The target was an ArnR1-like winged helix-turn-helix domain-containing protein from Nitrososphaerota.

Target sequence: MKYRDRNEIIAQILESANGNRVRLTKIMYDVYLSHTLTKEYVRLLIEKGLIEYLDGERTFKTTVKGMNFLRIHDRVQGLIVGTPTWPRAQEKGSFL

Starting minibinder sequence: SEEEELTIEESRRRRREFERALKELIEAGDFRRAKRLLLNAVTFLFLSIPENEEGAEVARKLIEMVERVIDEVDRKLRELAEEEGEEEEEEEQ

Here is the predicted structure of the unmutated complex.
């Protein structure tokens, strides 16, 4: 597995549980993490208030704080996706 | 308390250092590193923000800072695009 930045793993977990309540296995599949790592990340996110756990249902759902993180994270990720700094083939709307 | 004052001053110093580093990367056009620095800072702050009114205020200020940085990057991109257009016109003359 390639090393992902911590922020990307967190964003993927929060996106997996965004909207509907989900079980841990859906998060594991969406993020491609082991059971142990998924539990460690989710435990941290619960502690910090980005995701909530409903014990009786054993489900998780991204909180308002978690949704705010996702919004900002996505906004920053949408800034200038890395392209070669190569002088361009001139197609308008494309910056190479 | 004295410890609280030292923590506040250290936090202000770290913020100034962060803002300086980010501004330098943006002005240099190193948007990949600027983006990474900003994402790491955002992640750290969201993991550190308490679940109280003080934490809500910090979160609000963080969002405002992120929006200002996005606007600054957009401004720099427009400047670079204008400079390319001017160079093409000059070369044709």
């Amino acid at each position: 597995m390639k090393y992902r930045d911590r922020n990307e793993i967190i964003a993927q977990i929060l996106e997996s549980a965004n909207g509907n309540r989900v079980r841990l296995t859906k998060i594991m599949y969406d993020v491609y993490l082991s059971h142990t790592l998924t539990k460690e990340y989710v435990r941290l996110l619960i502690e910090k208030g980005l995701i909530e756990y409903l014990d009786g249902e054993r489900t998780f759902k991204t909180t308002v704080k978690g949704m705010n993180f996702l919004r900002i994270h996505d906004r920053v990720q949408g800034l200038i996706v890395g392209t070669p700094t190569w002088p361009r083939a001139q197609e308008k709307g494309s910056f190479l | 308390s004295e410890e609280e004052e030292l923590t506040i001053e250290e936090s202000r110093r770290r913020r100034r250092e962060f803002e300086r580093a980010l501004k330098e990367l943006i002005e240099a056009g190193d948007f990949r590193r600027a983006k990474r620095l900003l994402l790491n800072a955002v992640t750290f702050l969201f993991l550190s923000i308490p679940e109280n009114e003080e934490g809500a205020e910090v979160a609000r200020k963080l969002i405002e800072m992120v929006e200002r940085v996005i606007d600054e990057v957009d401004r720099k991109l427009r400047e670079l695009a204008e400079e390319e257009g001017e160079e093409e016109e000059e070369e044709e003359q």

All structures and shifts in binding described here were computed by a model rather than observed in an experiment.

The first design changed the binder's glutamate 51 to glutamine and valine 69 to alanine, which was predicted to favor complex formation. Glu51, in a loop, had formed a salt bridge with the target's Lys65. Gln51 hydrogen-bonded to that lysine instead, and also lay against the target's Lys48 and hydrogen-bonded to its backbone. Position 69, in helix 3, had no lasting target contact before or after, while the binder's Glu67 gained a salt bridge with the target's Arg71. The contacts pointed toward the glutamine, but neither change was tested alone. This design became the template.

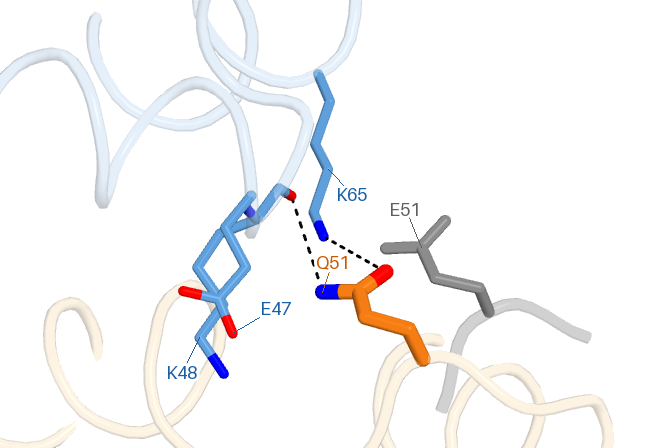
Glutamate 51 to glutamine near the target's Glu47, Lys48 and Lys65, with the old side chain gray, the new one orange and target residues blue. Dashes in these pictures mark polar contacts in a single prediction; the discussion ignores those that don't recur across predictions.

The next design changed glutamate 4 to glycine and phenylalanine 46 to arginine, and its predicted hold on the target was far looser. The model could no longer place the binder with confidence. Glu4, in a loop, had made no consistent contact, whereas Phe46 in helix 2 had rested against the target's Leu50, Lys65, Asn68, Phe69 and Ile72. A positive charge plausibly suited that largely nonpolar patch poorly, although the glycine may have contributed. The template was kept.

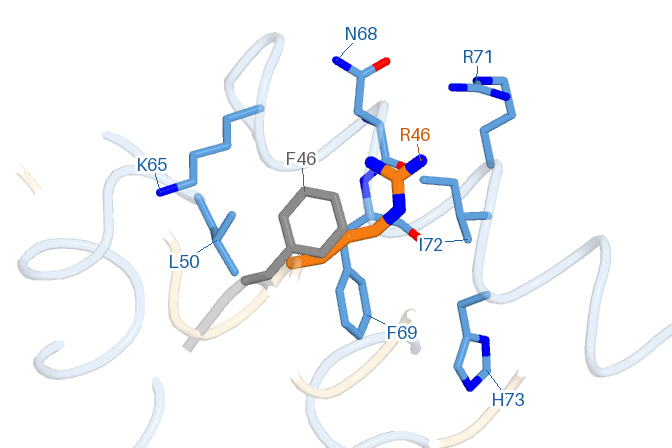
Phenylalanine 46 to arginine, laid onto the earlier pose beside the target's Leu50, Lys65, Asn68, Phe69 and Ile72.

Introduced into helix 2, valine 42 to alanine left the computed affinity roughly conserved. Val42 had packed against the target's Phe69 and Ile72, which the shorter alanine only grazed. Elsewhere, the binder's Thr43 settled against the target's Asn7 and its Glu67 against Ile72, while the Gln51 bond to the Lys48 backbone and the Glu67 salt bridge to Arg75 disappeared. The valine's packing therefore seemed dispensable, but the change was not carried forward.

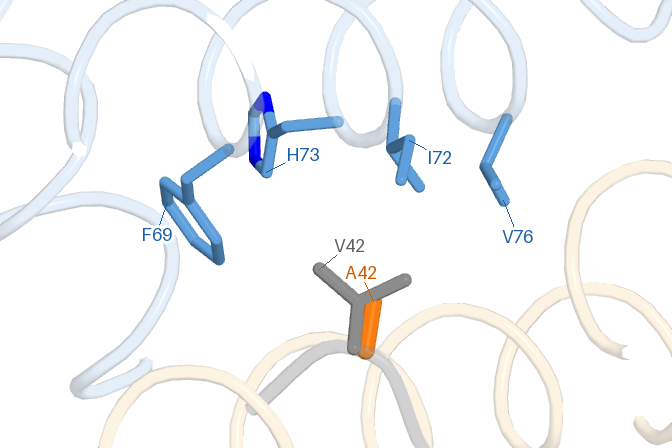
Valine 42 to alanine beside the target's Phe69, Ile72, His73 and Val76.

A design combining leucine 38 to phenylalanine with threonine 43 to glutamine was expected to bind much less strongly. No reliable arrangement of the complex emerged. Both positions lay in helix 2, where Leu38 had sat against the target's Val76 and Thr43 had brushed its Asn7 and Phe69. Either larger side chain might have crowded the interface and held the helix away, and the paired test could not separate them. Both changes were dropped.

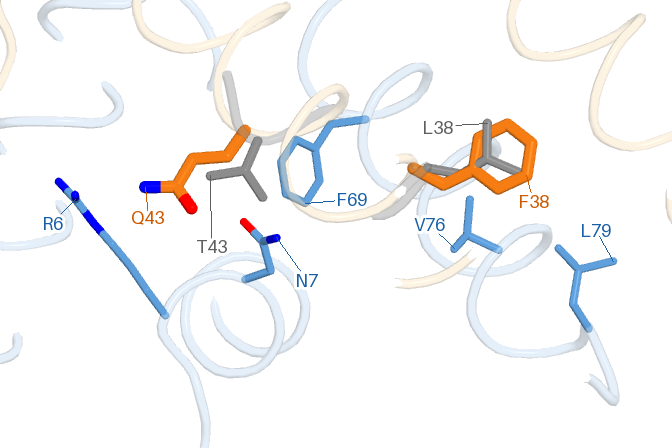
Leucine 38 to phenylalanine and threonine 43 to glutamine near the target's Asn7, Phe69, Val76 and Leu79.

Per the model, binding after phenylalanine 46 to leucine moved downward relative to the template. Leu46 still reached the target's Leu50 and Phe69 and picked up Ile10, but gave up Lys65, Asn68 and Ile72. The binder shifted, bringing its Lys35 against the target's Leu79 and its Thr43 into a hydrogen bond with Asn7, while Gln51 lost its bond to the Lys48 backbone. Hydrophobicity alone appeared insufficient here, perhaps because a branched side chain could not cover the surface as a broad, flat ring did. Phe46 stayed.

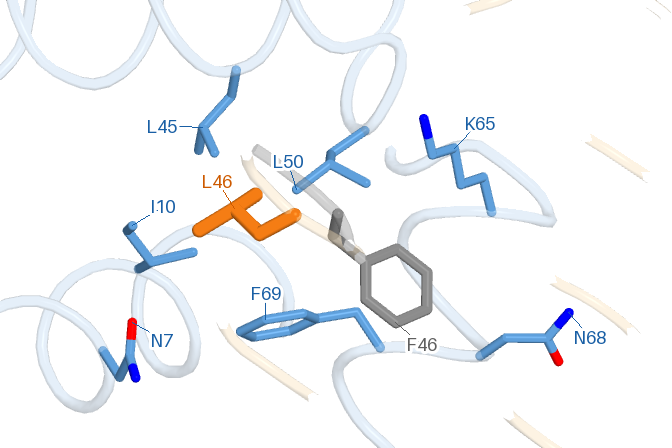
Phenylalanine 46 to leucine among the target's Ile10, Leu50, Lys65, Asn68 and Phe69.

When leucine 38 to proline was put into the binder, predicted affinity fell sharply. The model found no trustworthy way to dock this design, in which the leucine that had met the target's Val76 was gone. Proline lacks a backbone amide hydrogen and tends to kink a helix, so it may have distorted helix 2, which supplied much of the binding surface. The template remained as it was.

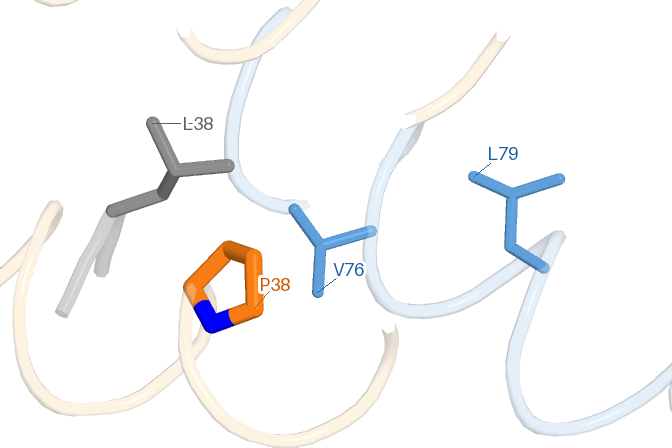
Leucine 38 to proline near the target's Val76 and Leu79.

Changing glutamate 3 to tyrosine was predicted to promote formation of the complex. Glu3, in the binder's N-terminal loop, had held no stable contact. Tyr3 lay against the target's Arg6 and Leu44 and made a backbone hydrogen bond with its Lys48. The neighboring binder residue, Glu2, gained a salt bridge with Arg6, although Gln51 lost its bond to the Lys48 backbone. An aromatic ring can pack on both a leucine and the long stem of an arginine, which probably turned this loop into an additional anchor. This design became the template.

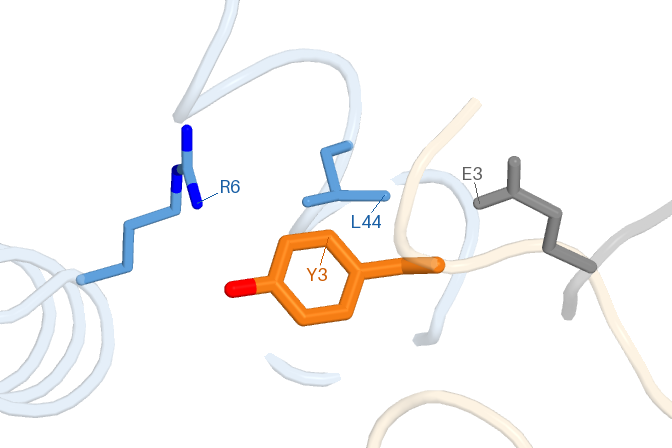
Glutamate 3 to tyrosine beside the target's Arg6 and Leu44.

The following design changed leucine 47 to tyrosine, and the modelled grip on the target was much looser. Leu47, in helix 2, had packed on the target's Lys48 and made a backbone hydrogen bond with it. Tyr47 kept both interactions and also reached Ile10 and Leu50. Elsewhere, the binder's Arg32, Lys35 and Thr43 gained contacts, while Arg36 lost a salt bridge with the target's Asp5 and Val42 left Ile72. These contacts did not explain so large a drop, though placing a hydroxyl among nonpolar side chains may have been costly. The change was discarded.

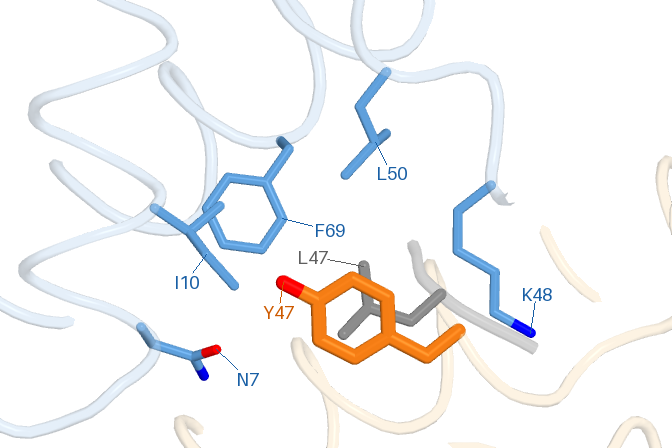
Leucine 47 to tyrosine near the target's Asn7, Ile10, Lys48, Leu50 and Phe69.

With arginine 32 to isoleucine in helix 2, the expected affinity was largely conserved. Arg32 had only skimmed the target's Val81 and Gly82, and Ile32 packed against both. A nonpolar side chain was a reasonable match for them, but extra packing on this target loop, at the edge of the interface, apparently counted for little. The template kept Arg32.

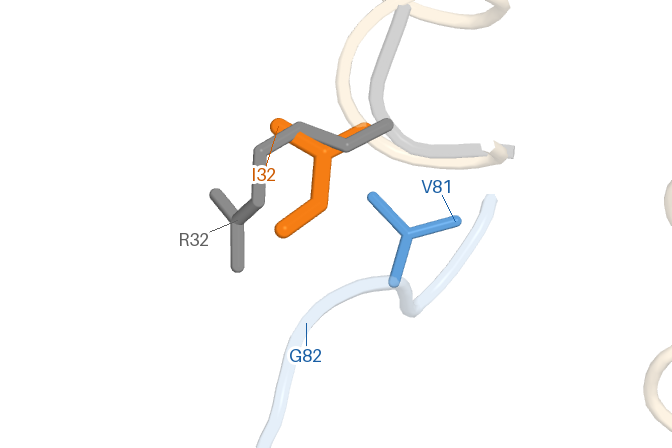
Arginine 32 to isoleucine beside the target's Val81 and Gly82.

The arginine 36 to lysine design was predicted to bind about as strongly as the template. Arg36, in helix 2, had formed a salt bridge with the target's Asp5, whereas Lys36 kept the charge but found no steady partner. The bridge thus seemed to contribute little, as is common for ion pairs that compete with water. The change was not adopted.

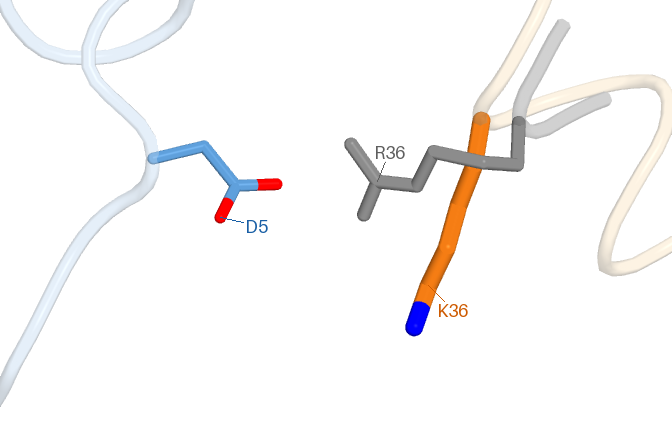
Arginine 36 to lysine near the target's Asp5.

According to the model, binding after glutamate 2 to aspartate moved neither clearly up nor down. Glu2, in the N-terminal loop, had both packed against the target's Arg6 and formed a salt bridge with it. The shorter Asp2 retained only the bridge, and farther away the binder's Glu67 lost its bridge to the target's Arg75. Either acidic side chain appeared adequate here, and Glu2 was retained.

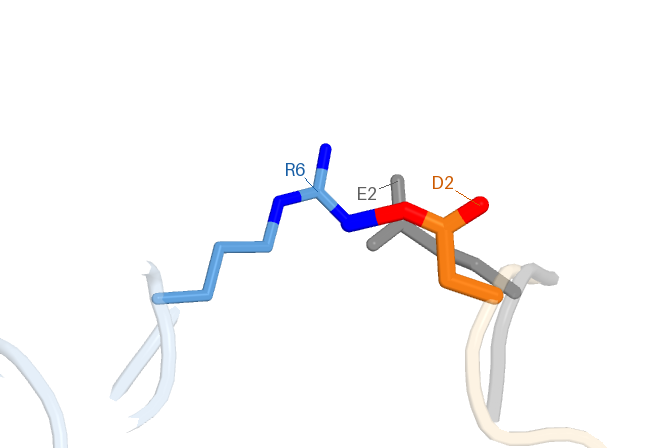
Glutamate 2 to aspartate beside the target's Arg6.

When phenylalanine 46 to histidine was introduced, computed affinity for the target fell steeply. The binder had no dependable placement, so no new contacts could be assigned. Histidine is aromatic, but it is smaller and much more polar than phenylalanine, and it was presumably a poor partner for the target's Leu50, Phe69 and Ile72. Together with the leucine result, this suggested that the site needed both a broad ring and a mostly nonpolar surface. The template stood.

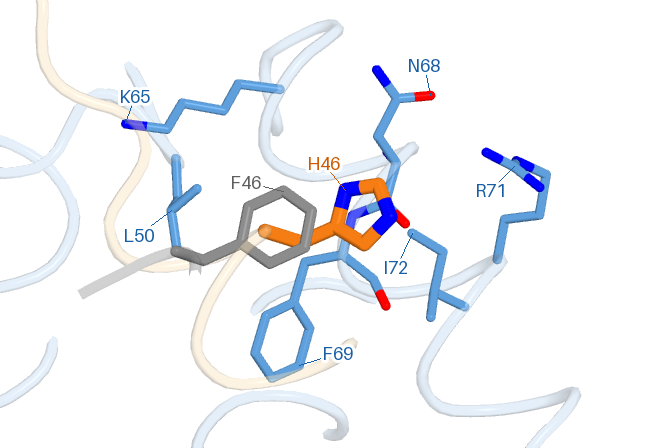
Phenylalanine 46 to histidine, laid onto the earlier pose beside the target's Leu50, Lys65, Asn68, Phe69 and Ile72.

Changing phenylalanine 46 to tyrosine was expected to leave complex formation about unaffected. Tyr46 preserved the packing on the target's Leu50, Lys65, Asn68 and Phe69, losing only Ile72. This supported the inference that the six-membered ring was what mattered. The hydroxyl may have been tolerated because the patch had a polar rim in Lys65 and Asn68. With no clear gain, the template kept Phe46.

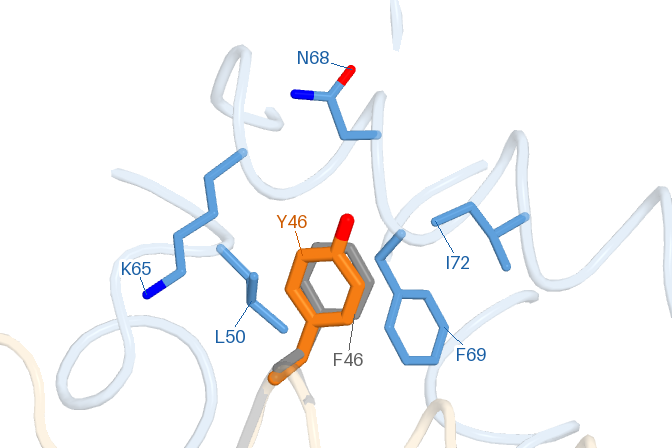
Phenylalanine 46 to tyrosine among the target's Leu50, Lys65, Asn68, Phe69 and Ile72.

Another design changed leucine 47 to phenylalanine, and its predicted hold on the target was tighter. Phe47 kept the leucine's packing and backbone hydrogen bond with the target's Lys48, and extended into a pocket lined by Ile10, Leu44, Leu45, Leu50 and Phe69. The binder's Tyr3 gained a hydrogen bond to the target's Asn7 and packing on Ile10, and Arg32 met Val81. The contacts of Arg36 with Asp5, Val42 with Ile72 and Phe46 with Leu50 were lost.

The ring probably filled hydrophobic space that leucine had left empty. Tyrosine, which differs only by a hydroxyl, had not reached Leu44, Leu45 or Phe69, suggesting that this pocket could not accommodate the polar tip. The Phe47 design became the template.

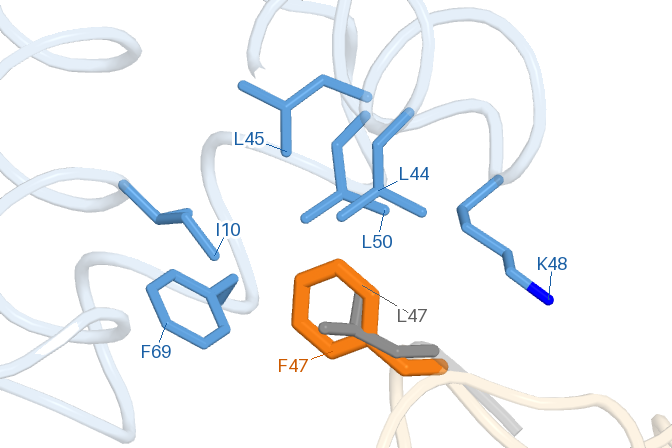
Leucine 47 to phenylalanine among the target's Ile10, Leu44, Leu45, Lys48, Leu50 and Phe69.

Placed near the binder's C-terminus, glutamate 88 to glycine gave a modelled affinity that was essentially conserved. Neither residue made lasting contact with the target. Glycine tends to weaken helices, but any fraying at this end of helix 3 presumably had little bearing on the interface. The change was not kept.

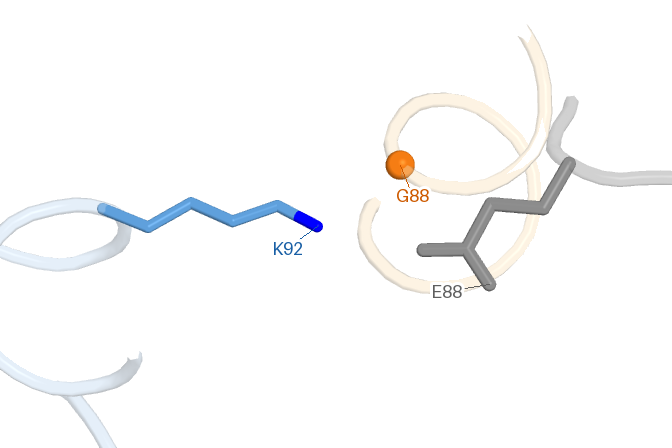
Glutamate 88 to glycine, with the target's Lys92 drawn.

The tyrosine 3 to alanine design was predicted to bind less strongly. Tyr3 had packed on the target's Arg6, Ile10 and Leu44, hydrogen-bonded to Asn7 and made a backbone hydrogen bond with Lys48. Ala3 merely brushed Lys48, and the binder's Arg32 also came away from the target's Val81. The earlier gain therefore seemed to have come from the tyrosine itself, and not simply from removing the glutamate's charge. Tyr3 stayed in the template.

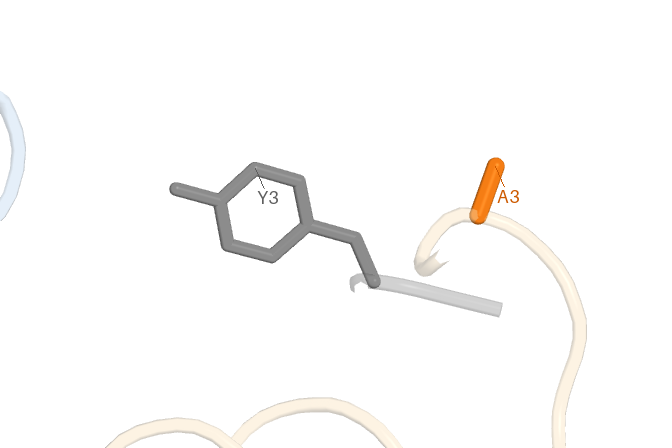
Tyrosine 3 to alanine, with no target residue close enough to be drawn.

In the model, binding after leucine 39 to alanine went neither appreciably upward nor downward. Leu39, in helix 2, had packed against the target's Val76 and Gln77. Ala39 lost that packing and instead made a backbone hydrogen bond with the target's Asn7. The new bond may have offset the loss, or the leucine may have contributed little to begin with. The template was unchanged.

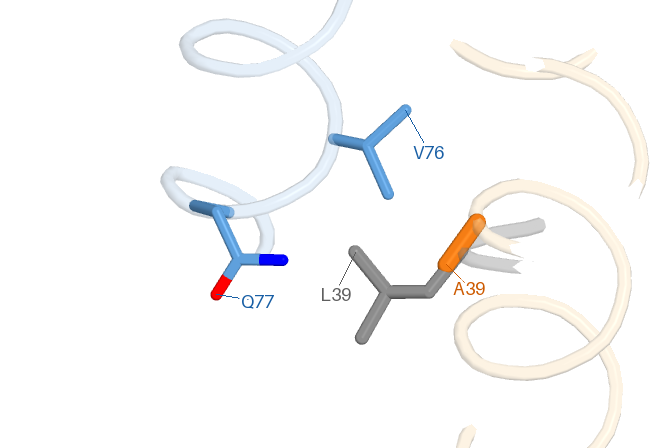
Leucine 39 to alanine near the target's Val76 and Gln77.

The best design overall carried glutamate 3 to tyrosine, leucine 47 to phenylalanine, glutamate 51 to glutamine and valine 69 to alanine. It was predicted to bind far better than the starting binder, with a confidently modelled interface.

Final sequence: SEYEELTIEESRRRRREFERALKELIEAGDFRRAKRLLLNAVTFLFFSIPQNEEGAEVARKLIEMVERAIDEVDRKLRELAEEEGEEEEEEEQ

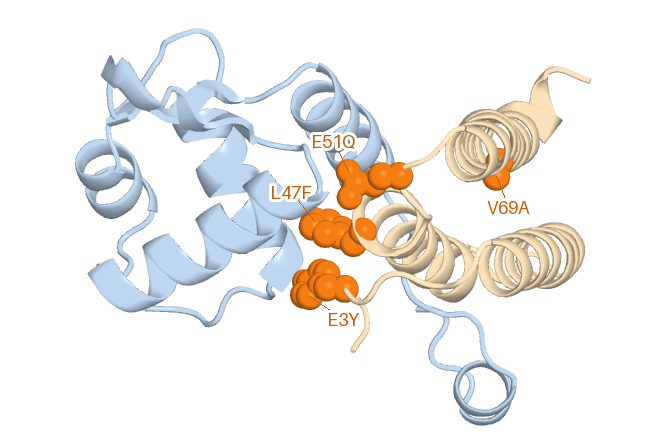
The whole final complex, with the target pale blue, the binder pale orange and the side chains that differ from the start shown as orange spheres.

The predictions favored a binder built around aromatic side chains at positions 3, 46 and 47. Position 46 needed a broad ring, phenylalanine or tyrosine, against the target's Lys65, Asn68 and Phe69. Position 47 did best with phenylalanine in the hydrophobic pocket around Ile10, Leu44, Leu45 and Leu50, and position 3 with tyrosine against Arg6, Asn7, Ile10 and Leu44. Glutamine at 51, beside the target's Glu47 and Lys48, was favored, though only tested together with alanine at 69.

The rest of the modelled interface included the binder's Leu38 on the target's Val76, Lys35 bonded to the backbone of Gln77 and Leu79, and helix 3, which offered nonpolar side chains to Ile72, Val76 and Leu79 and acidic ones to Arg71 and Arg75. Of these binder residues, only Leu38 was varied. Positions 2, 32, 36, 39, 42 and 88 each tolerated the one change tried. The predictions argued against leucine or histidine at 46, tyrosine at 47, proline at 38 and a small or acidic residue at 3. Arginine at 46, phenylalanine at 38 and glutamine at 43 also looked risky, although each was tested only alongside another change.